Target, trehalose-6-phosphate hydrolase from Lactobacillaceae: MNDNFETINATAALADDNSVFYHYQKLIQLRHDLDLITTGHYELIDPADDQVYAYKRIGDDQELLIINNFTDQYLERDYPVPADAQLLISNYQDDLGLKLRPYEAKTYLYNR

Starting design, an 84-residue minibinder: MSESEKEAEKERRKAELKNEFIALATNVLFTAHISPEELEELFKKLKKVAREFISLDNIDEEEAKEFREALEALGQEIEEAEKN

The predicted pose of the binder on its target:
């Protein structure tokens, strides 16, 4: 939240924080840095759900839970997210828990 | 619909396309072991969303370039993984 930028540059830099460039770069970096993403056992949650696509990557010690709302609707889903889960990446600035905003895509990392 | 409502709807559509693209990119990168057919369908959807975004009348050339570069980077990342 602190502004080390000049006022004009700070405004431009803040606009770039939500750019698609930063998001896909972070996704690629996570894929390279976290073996769980490519080697974890894949498990689809609620396969009949045609609105929310959610799945796990399951390793020996940790799991990922990936949740995507593929609609323009505000939805709620009660996935079992542990209280100590780390929000690893999200295309929204905050986390509304059970609520999923239009096209919200978030990933949790937690210990088994 | 008022003029301010029309402008808000354009901005909402723009943000929704960005978020849809990011959700699809997440699946492309995070669902390793997906079948080649499923991966091809994800890329078709990515390309469609990018084309819709690039066609908007409230975006600039830098934003359009960003989406084209994202498609190339995602495709290259998956291609390199398949070779290894």
């Amino acid at each position: 939240m602190n502004d080390n930028f000049e006022t004009i540059n700070a405004t431009a830099a803040l606009a770039d924080d939500n750019s698609v460039f930063y998001h896909y770069q972070k996704l690629i970096q996570l894929r390279h840095d976290l073996d769980l993403i490519t080697t974890g056992h894949y498990e689809l949650i609620d396969p009949a759900d045609d609105q929310v696509y959610a799945y796990k990557r399951i390793g020996d010690d940790q799991e990922l839970l990936i949740i995507n709302n593929f609609t323009d609707q505000y939805l709620e889903r009660d996935y079992p997210v542990p209280a100590d889960a780390q929000l690893l990446i999200s295309n929204y600035q905050d986390d509304l828990g059970l609520k999923l905003r239009p096209y919200e895509a978030k990933t949790y990392l937690y210990n088994r | 619909m008022s003029e301010s409502e029309k402008e808000a709807e354009k901005e909402r559509r723009k943000a929704e396309l960005k978020n849809e693209f990011i959700a699809l990119a997440t699946n492309v990168l995070f669902t390793a072991h997906i079948s080649p057919e499923e991966l091809e369908e994800l890329f078709k959807k990515l390309k469609k969303v990018a084309r819709e975004f690039i066609s908007l009348d409230n975006i600039d050339e830098e934003e359009a370039k960003e989406f084209r570069e994202a498609l190339e980077a995602l495709g290259q990342e998956i291609e390199e993984a398949e070779k290894n």

The site spanned a helical stretch of the target, from V20 to T38, and the neighbouring strands and loops. The binder's helix 1 lay across both, with F30 among the target's L27, I37 and T107, and N27 hydrogen bonded to the target's Y55 and N68. Binder helix 3 ran past the target's V20, Y24 and R31.

All structures and outcomes here were computed rather than measured, with each swap judged by how a structure prediction model rated the interface. Each step was compared with the reference, the best design up to that point.

## Step 1: E16D, E20Y, L24F, F30L

Together, E16D, E20Y, L24F and F30L sharply decreased predicted affinity. Leucine at binder position 30 still touched the target's I37 and T107 but no longer reached its L27, L30 or Y55. The target's F70 lost binder residue 24 and gained binder Y20. The thinner packing at position 30 was a plausible cause, though not an isolated one.

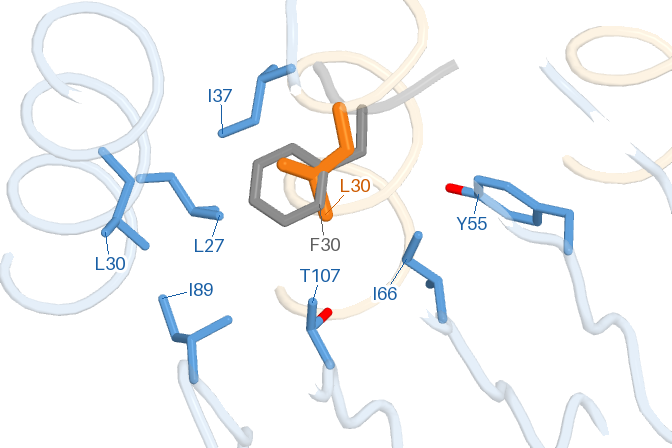
F30L near the target's L27, I37, Y55 and T107, with the old side chain gray, the new one orange and target residues blue. Throughout, dashed lines are the polar contacts of just the one model drawn; only those that persist from model to model count as bonds in the text.

## Step 2: F30A

F30A alone scored far below the reference. Alanine touched only the target's Y55, giving up the rest of the ring's packing and a hydrogen bond from the binder backbone to the target's R57. A methyl group was probably much too small for this largely hydrophobic pocket.

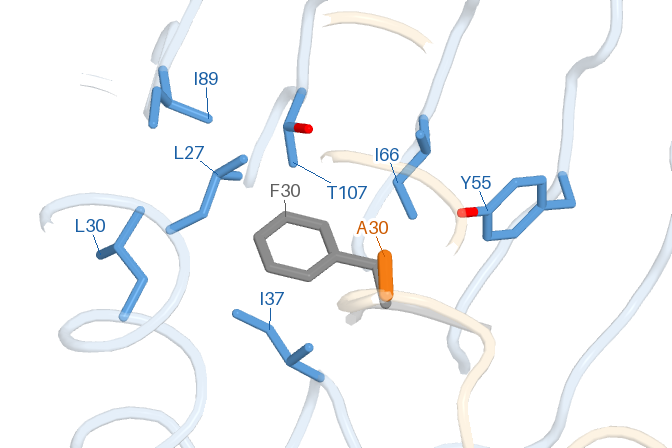
F30A among the target's L27, L30, I37, Y55 and T107.

## Step 3: E66L

E66L ranked about level with the reference and was not kept. The glutamate had rested against the target's V20 and F21, while leucine held only the latter. A more hydrophobic side chain brought no evident benefit, despite the nonpolar neighbours.

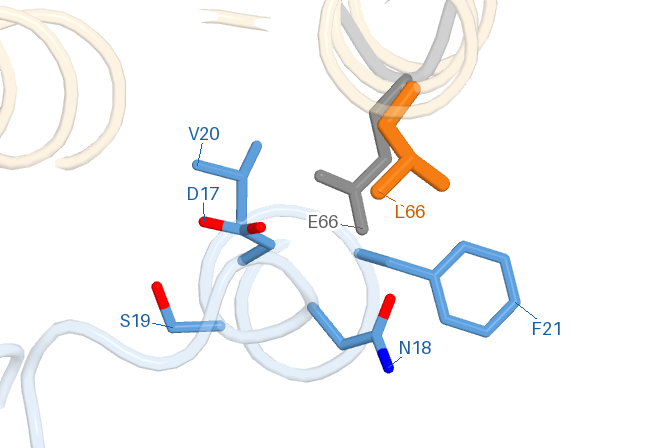
E66L beside the target's S19, V20 and F21.

## Step 4: E82L

E82L came out ahead in the prediction and became the new reference. Neither side chain at this helix 3 position made steady contact with the target. Elsewhere, binder N19 gained a hydrogen bond to target Y92, binder I34 met target Y42, and binder N27 traded packing against target F70 for Y55, which binder F30 stopped touching. Leucine may have steadied the binder's helices, but no direct contact explained the gain.

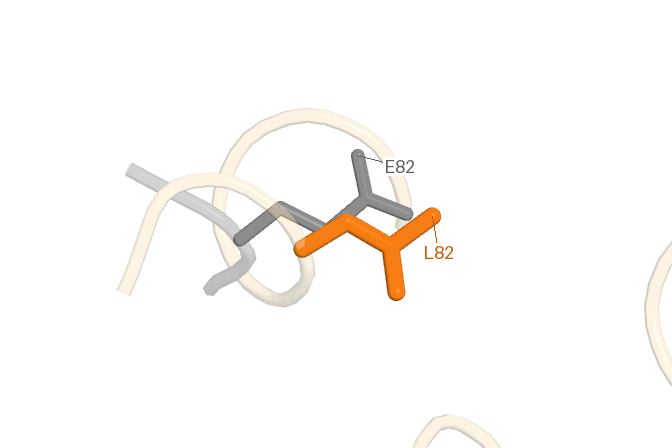
E82L, with no target residue near enough to be drawn.

## Step 5: E20V, E66W, E69V, A70F

The design carrying E20V, E66W, E69V and A70F ranked far lower than the reference. The binder's new F70 spread over the target's V20, F21 and Y24, but binder W66 and V69 found no steady partner, and binder E77 lost its hydrogen bond to target H32. The added bulk may have unseated helix 3.

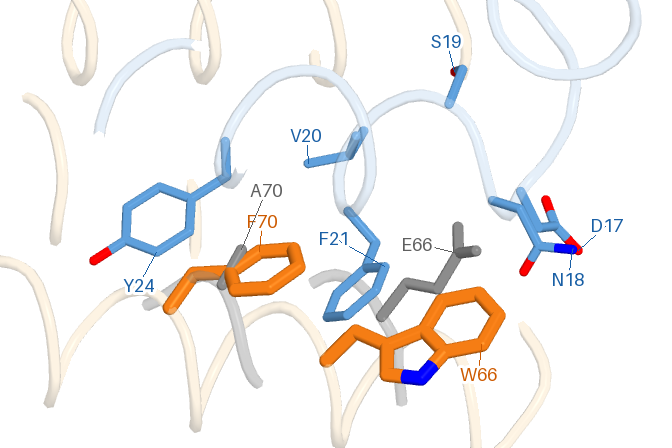
E66W and A70F near the target's V20, F21 and Y24.

## Step 6: F67V

F67V left predicted affinity essentially unchanged, and the reference stood. The ring had leaned on the target's V20, which valine only grazed. The hydrogen bond from binder N19 to target Y92 also disappeared, suggesting that neither contact was critical.

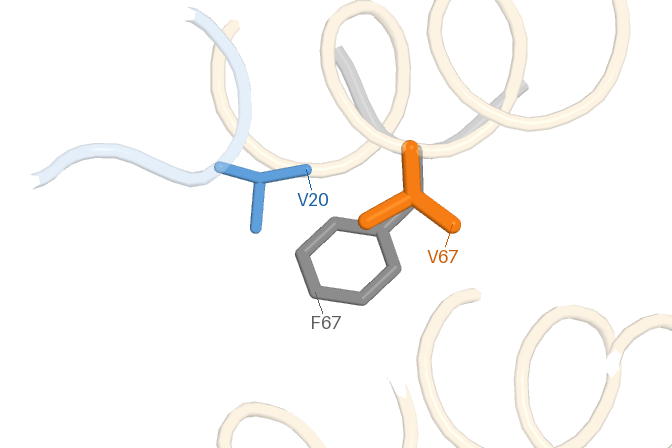
F67V next to the target's V20.

## Step 7: E20M, E66A, E69D, A81I

Combining E20M, E66A, E69D and A81I produced a near tie, so none was carried forward. Binder A66 only brushed the target, while binder I81 settled against target R31. Binder N27 lost its hydrogen bonds to target Y55 and N68 as binder T31 formed new ones to target Y53 and Y55. Gains and losses may have cancelled.

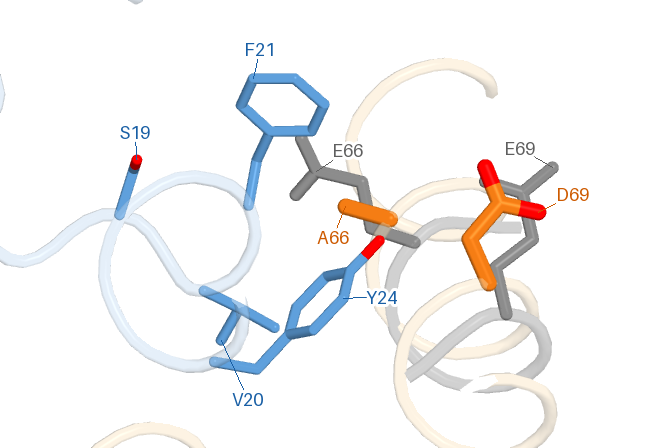
E66A and E69D beside the target's V20, F21 and Y24.

## Step 8: N19L, F21N, E66Q, A70D

With N19L, F21N, E66Q and A70D, the design came out far behind in the prediction. Binder L19 kept the backbone hydrogen bond to target N91 but could not bond to target Y92. F21N loosened the packing against target V20, and A70D pressed a charge against target F21 and Y24. Polar groups probably suited that hydrophobic patch poorly, since burying them means stripping away water.

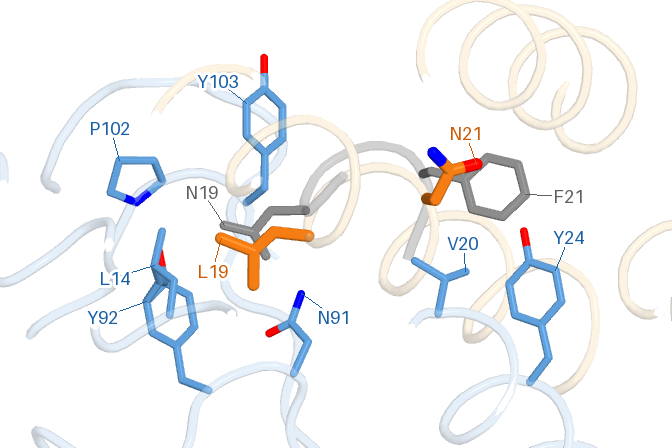
N19L and F21N with the target's V20, Y24, N91 and Y92.

## Step 9: K18P, L29Q, F30P, T31H

K18P, L29Q, F30P and T31H together scored below the reference. The binder shifted on the target, and its P30 made no lasting contact. Binder residue 29 left the target's L27, I28 and R31 to hydrogen bond with target Y55 and R57. Proline lacks the backbone NH that a helix relies on, so the prolines may have distorted helix 1.

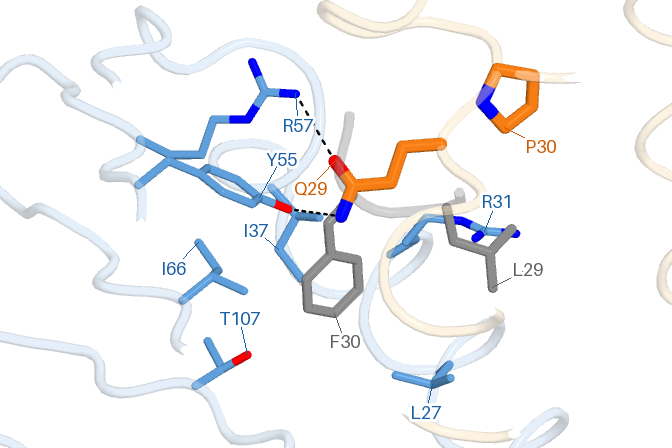
L29Q and F30P near the target's L27, R31, Y55 and R57.

## Step 10: F30V

Predicted affinity decreased steeply with F30V. The backbone hydrogen bond to the target's R57 survived, but valine touched target I66 in place of L27, I37 and T107. Hydrophobicity alone was apparently not enough: valine is short, and its branching also suits helices poorly.

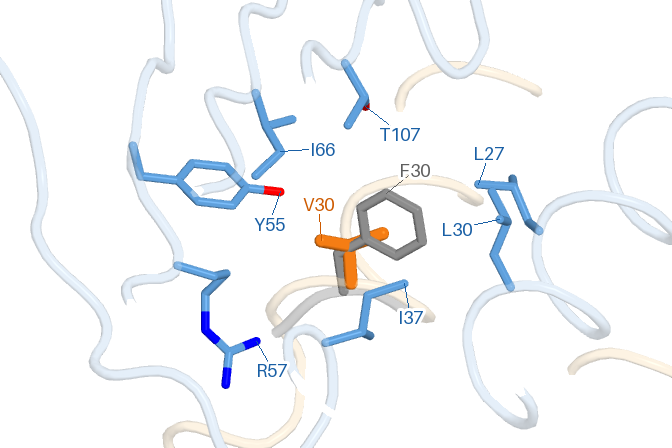
F30V among the target's L27, I37, R57, I66 and T107.

## Step 11: F30M

F30M ranked lower than the reference, though by less than valine had. Methionine kept the target's I37, T107 and R57 as partners and added its Y55 and I66, but missed its L27. Binder N19 also lost its hydrogen bonds to target N91 and Y92. A long, flexible chain seemed only a partial substitute for a broad, rigid ring.

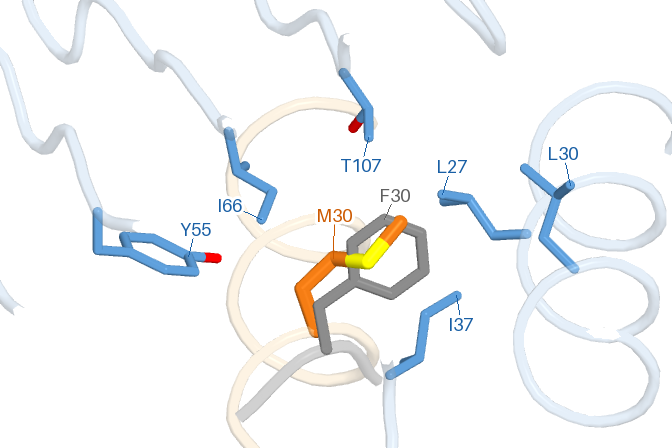
F30M with the target's L27, I37, Y55, I66 and T107.

## Step 12: E16F, L29W, I34F, A73Q

The swaps E16F, L29W, I34F and A73Q put the design far behind in the prediction. E16F removed a like-charge pairing with target D72, and binder W29 added target Y24 to leucine's contacts. However, binder residue 34 lost target Y42 and R57, and binder E77 came off target I28. The larger rings may have disturbed the fit, but the contacts singled out no cause.

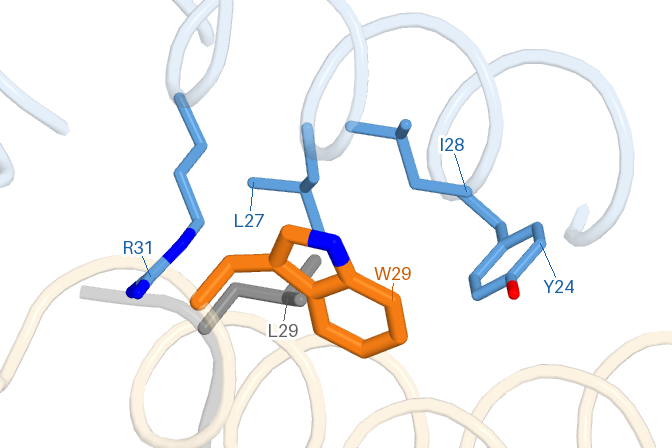
L29W beside the target's Y24, L27, I28 and R31.

## Step 13: E16R, E20F, L24P, E38Y

E16R, E20F, L24P and E38Y scored far below the reference, and the binder could no longer be placed reliably. In the reference, binder E16 and E20 had touched target Y103, binder L24 had touched target F70, and binder E38 on helix 2 had no steady partner. A proline within helix 1 was the likeliest culprit, though an unproven one.

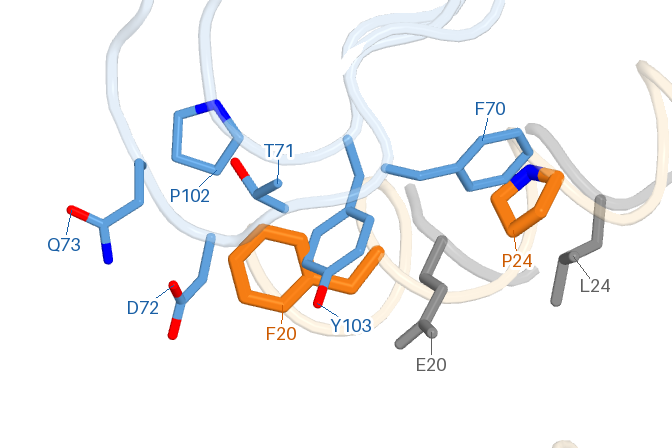
E20F and L24P, laid onto the reference's pose, near the target's F70 and Y103.

## Step 14: A81V

A81V made no real difference to the ranking and was dropped. Like alanine, valine near the end of helix 3 only skimmed the target's R31, and it offered nothing to pair with that charge.

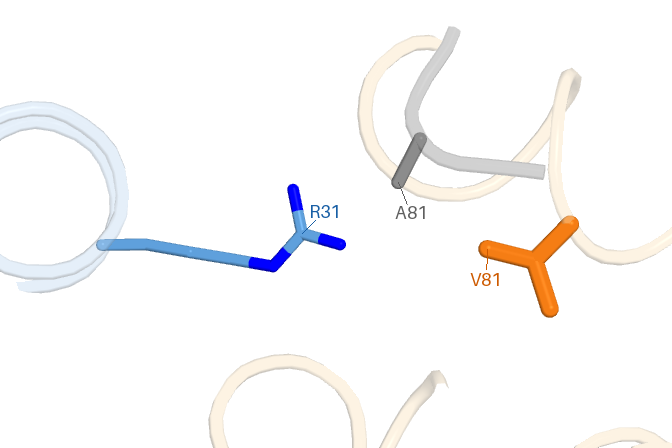
A81V by the target's R31, with the old binder laid onto the new pose.

## Step 15: E20L, A23M, A81E, N84Q

Predicted affinity increased with E20L, A23M, A81E and N84Q, and all were carried into the new reference. Where binder A23 had touched only the target's F70, methionine also reached its N68, Y103 and A105. Binder E81 formed a salt bridge with target R31. Binder L20 stayed against target Y103, and the binder's terminal Q84 made no steady contact. The fuller packing and the charge pair were both plausible contributors, but neither was tested alone.

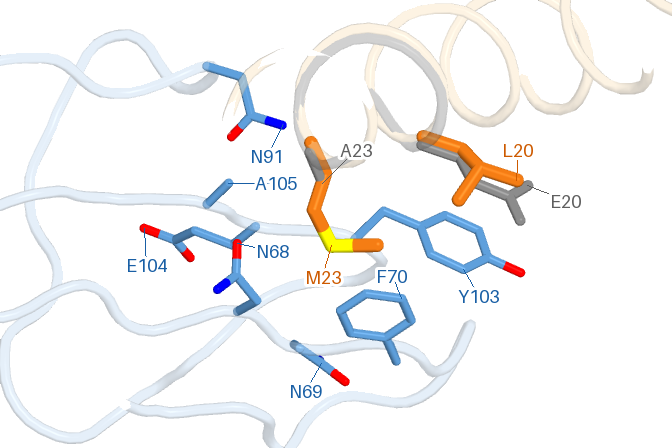
A23M and E20L among the target's N68, F70, Y103 and A105.

## Step 16: F21L, F30K, F67D, E77Q

The variant with F21L, F30K, F67D and E77Q ranked far lower, and its placement was too uncertain to read contacts from. The swaps put a charge at the binder's pocket-filling position, removed the rings that had met target V20, and neutralised a salt bridge partner of target R31. Any of these could have contributed.

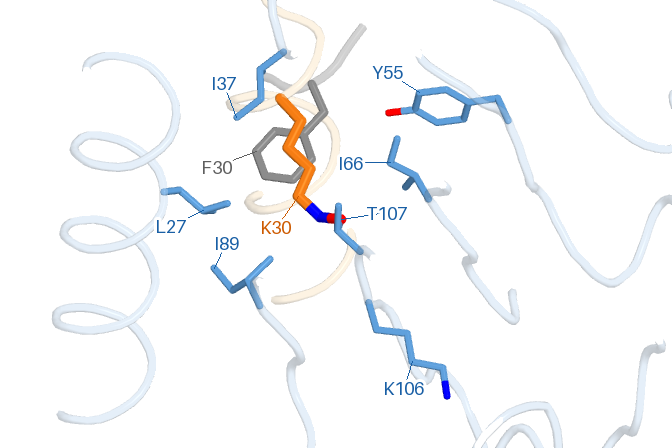
F30K with the target's L27, I37, Y55 and T107.

## Step 17: A70G

A70G scored about the same as the reference and was not adopted. Alanine on helix 3 had sat against the target's Y24, which glycine hardly reached. That small contact apparently counted for little.

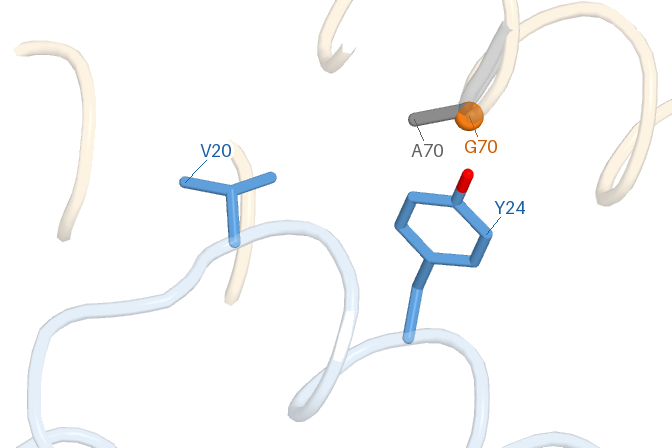
A70G near the target's V20 and Y24.

## The final design

The best design came from step 15 and ranked higher than the start. It carried E82L along with E20L, A23M, A81E and N84Q, and its interface was predicted with confidence.

Final sequence: MSESEKEAEKERRKAELKNLFIMLATNVLFTAHISPEELEELFKKLKKVAREFISLDNIDEEEAKEFREALEALGQEIEEELKQ

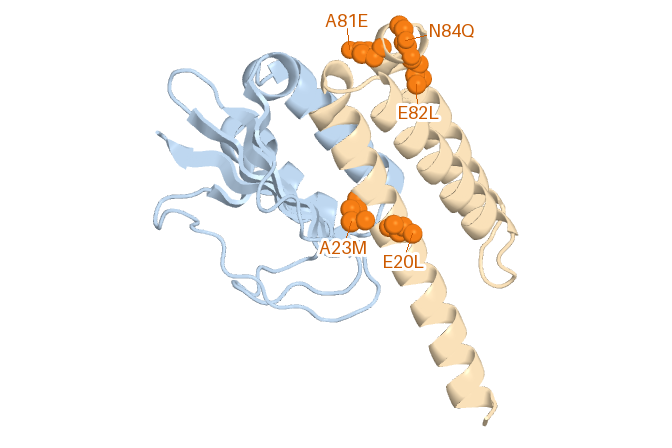
The whole final complex, with the target pale blue, the binder pale orange and the side chains that differ from the start as orange spheres.

## What this target wants

Above all, the predictions favored phenylalanine at binder position 30, filling the pocket formed by the target's L27, I37 and T107. Methionine fell short there, and alanine and valine fell far short. Nearby, the best design kept binder L29 against target L27, I28 and R31, and binder F21 and I22 against target V20. Binder N27 hydrogen bonded to target Y55 and N68, and binder N19 to target N91 and Y92. None of these supporting residues was swapped alone.

The predictions also favored, as a package, a long hydrophobic side chain at binder position 23 against target F70 and Y103, leucine at position 20, and a glutamate at 81 joining binder E77 at target R31. Leucine at binder position 82 helped without steady target contact, while binder positions 66, 67 and 70 tolerated leucine, valine and glycine respectively.

The clearest thing to avoid was a smaller side chain at binder position 30. On the weaker evidence of combined swaps, the predictions also disfavored a charge there, prolines in helix 1, extra bulky rings along the interface, and polar replacements for the nonpolar residues facing the target's V20, F21 and Y24.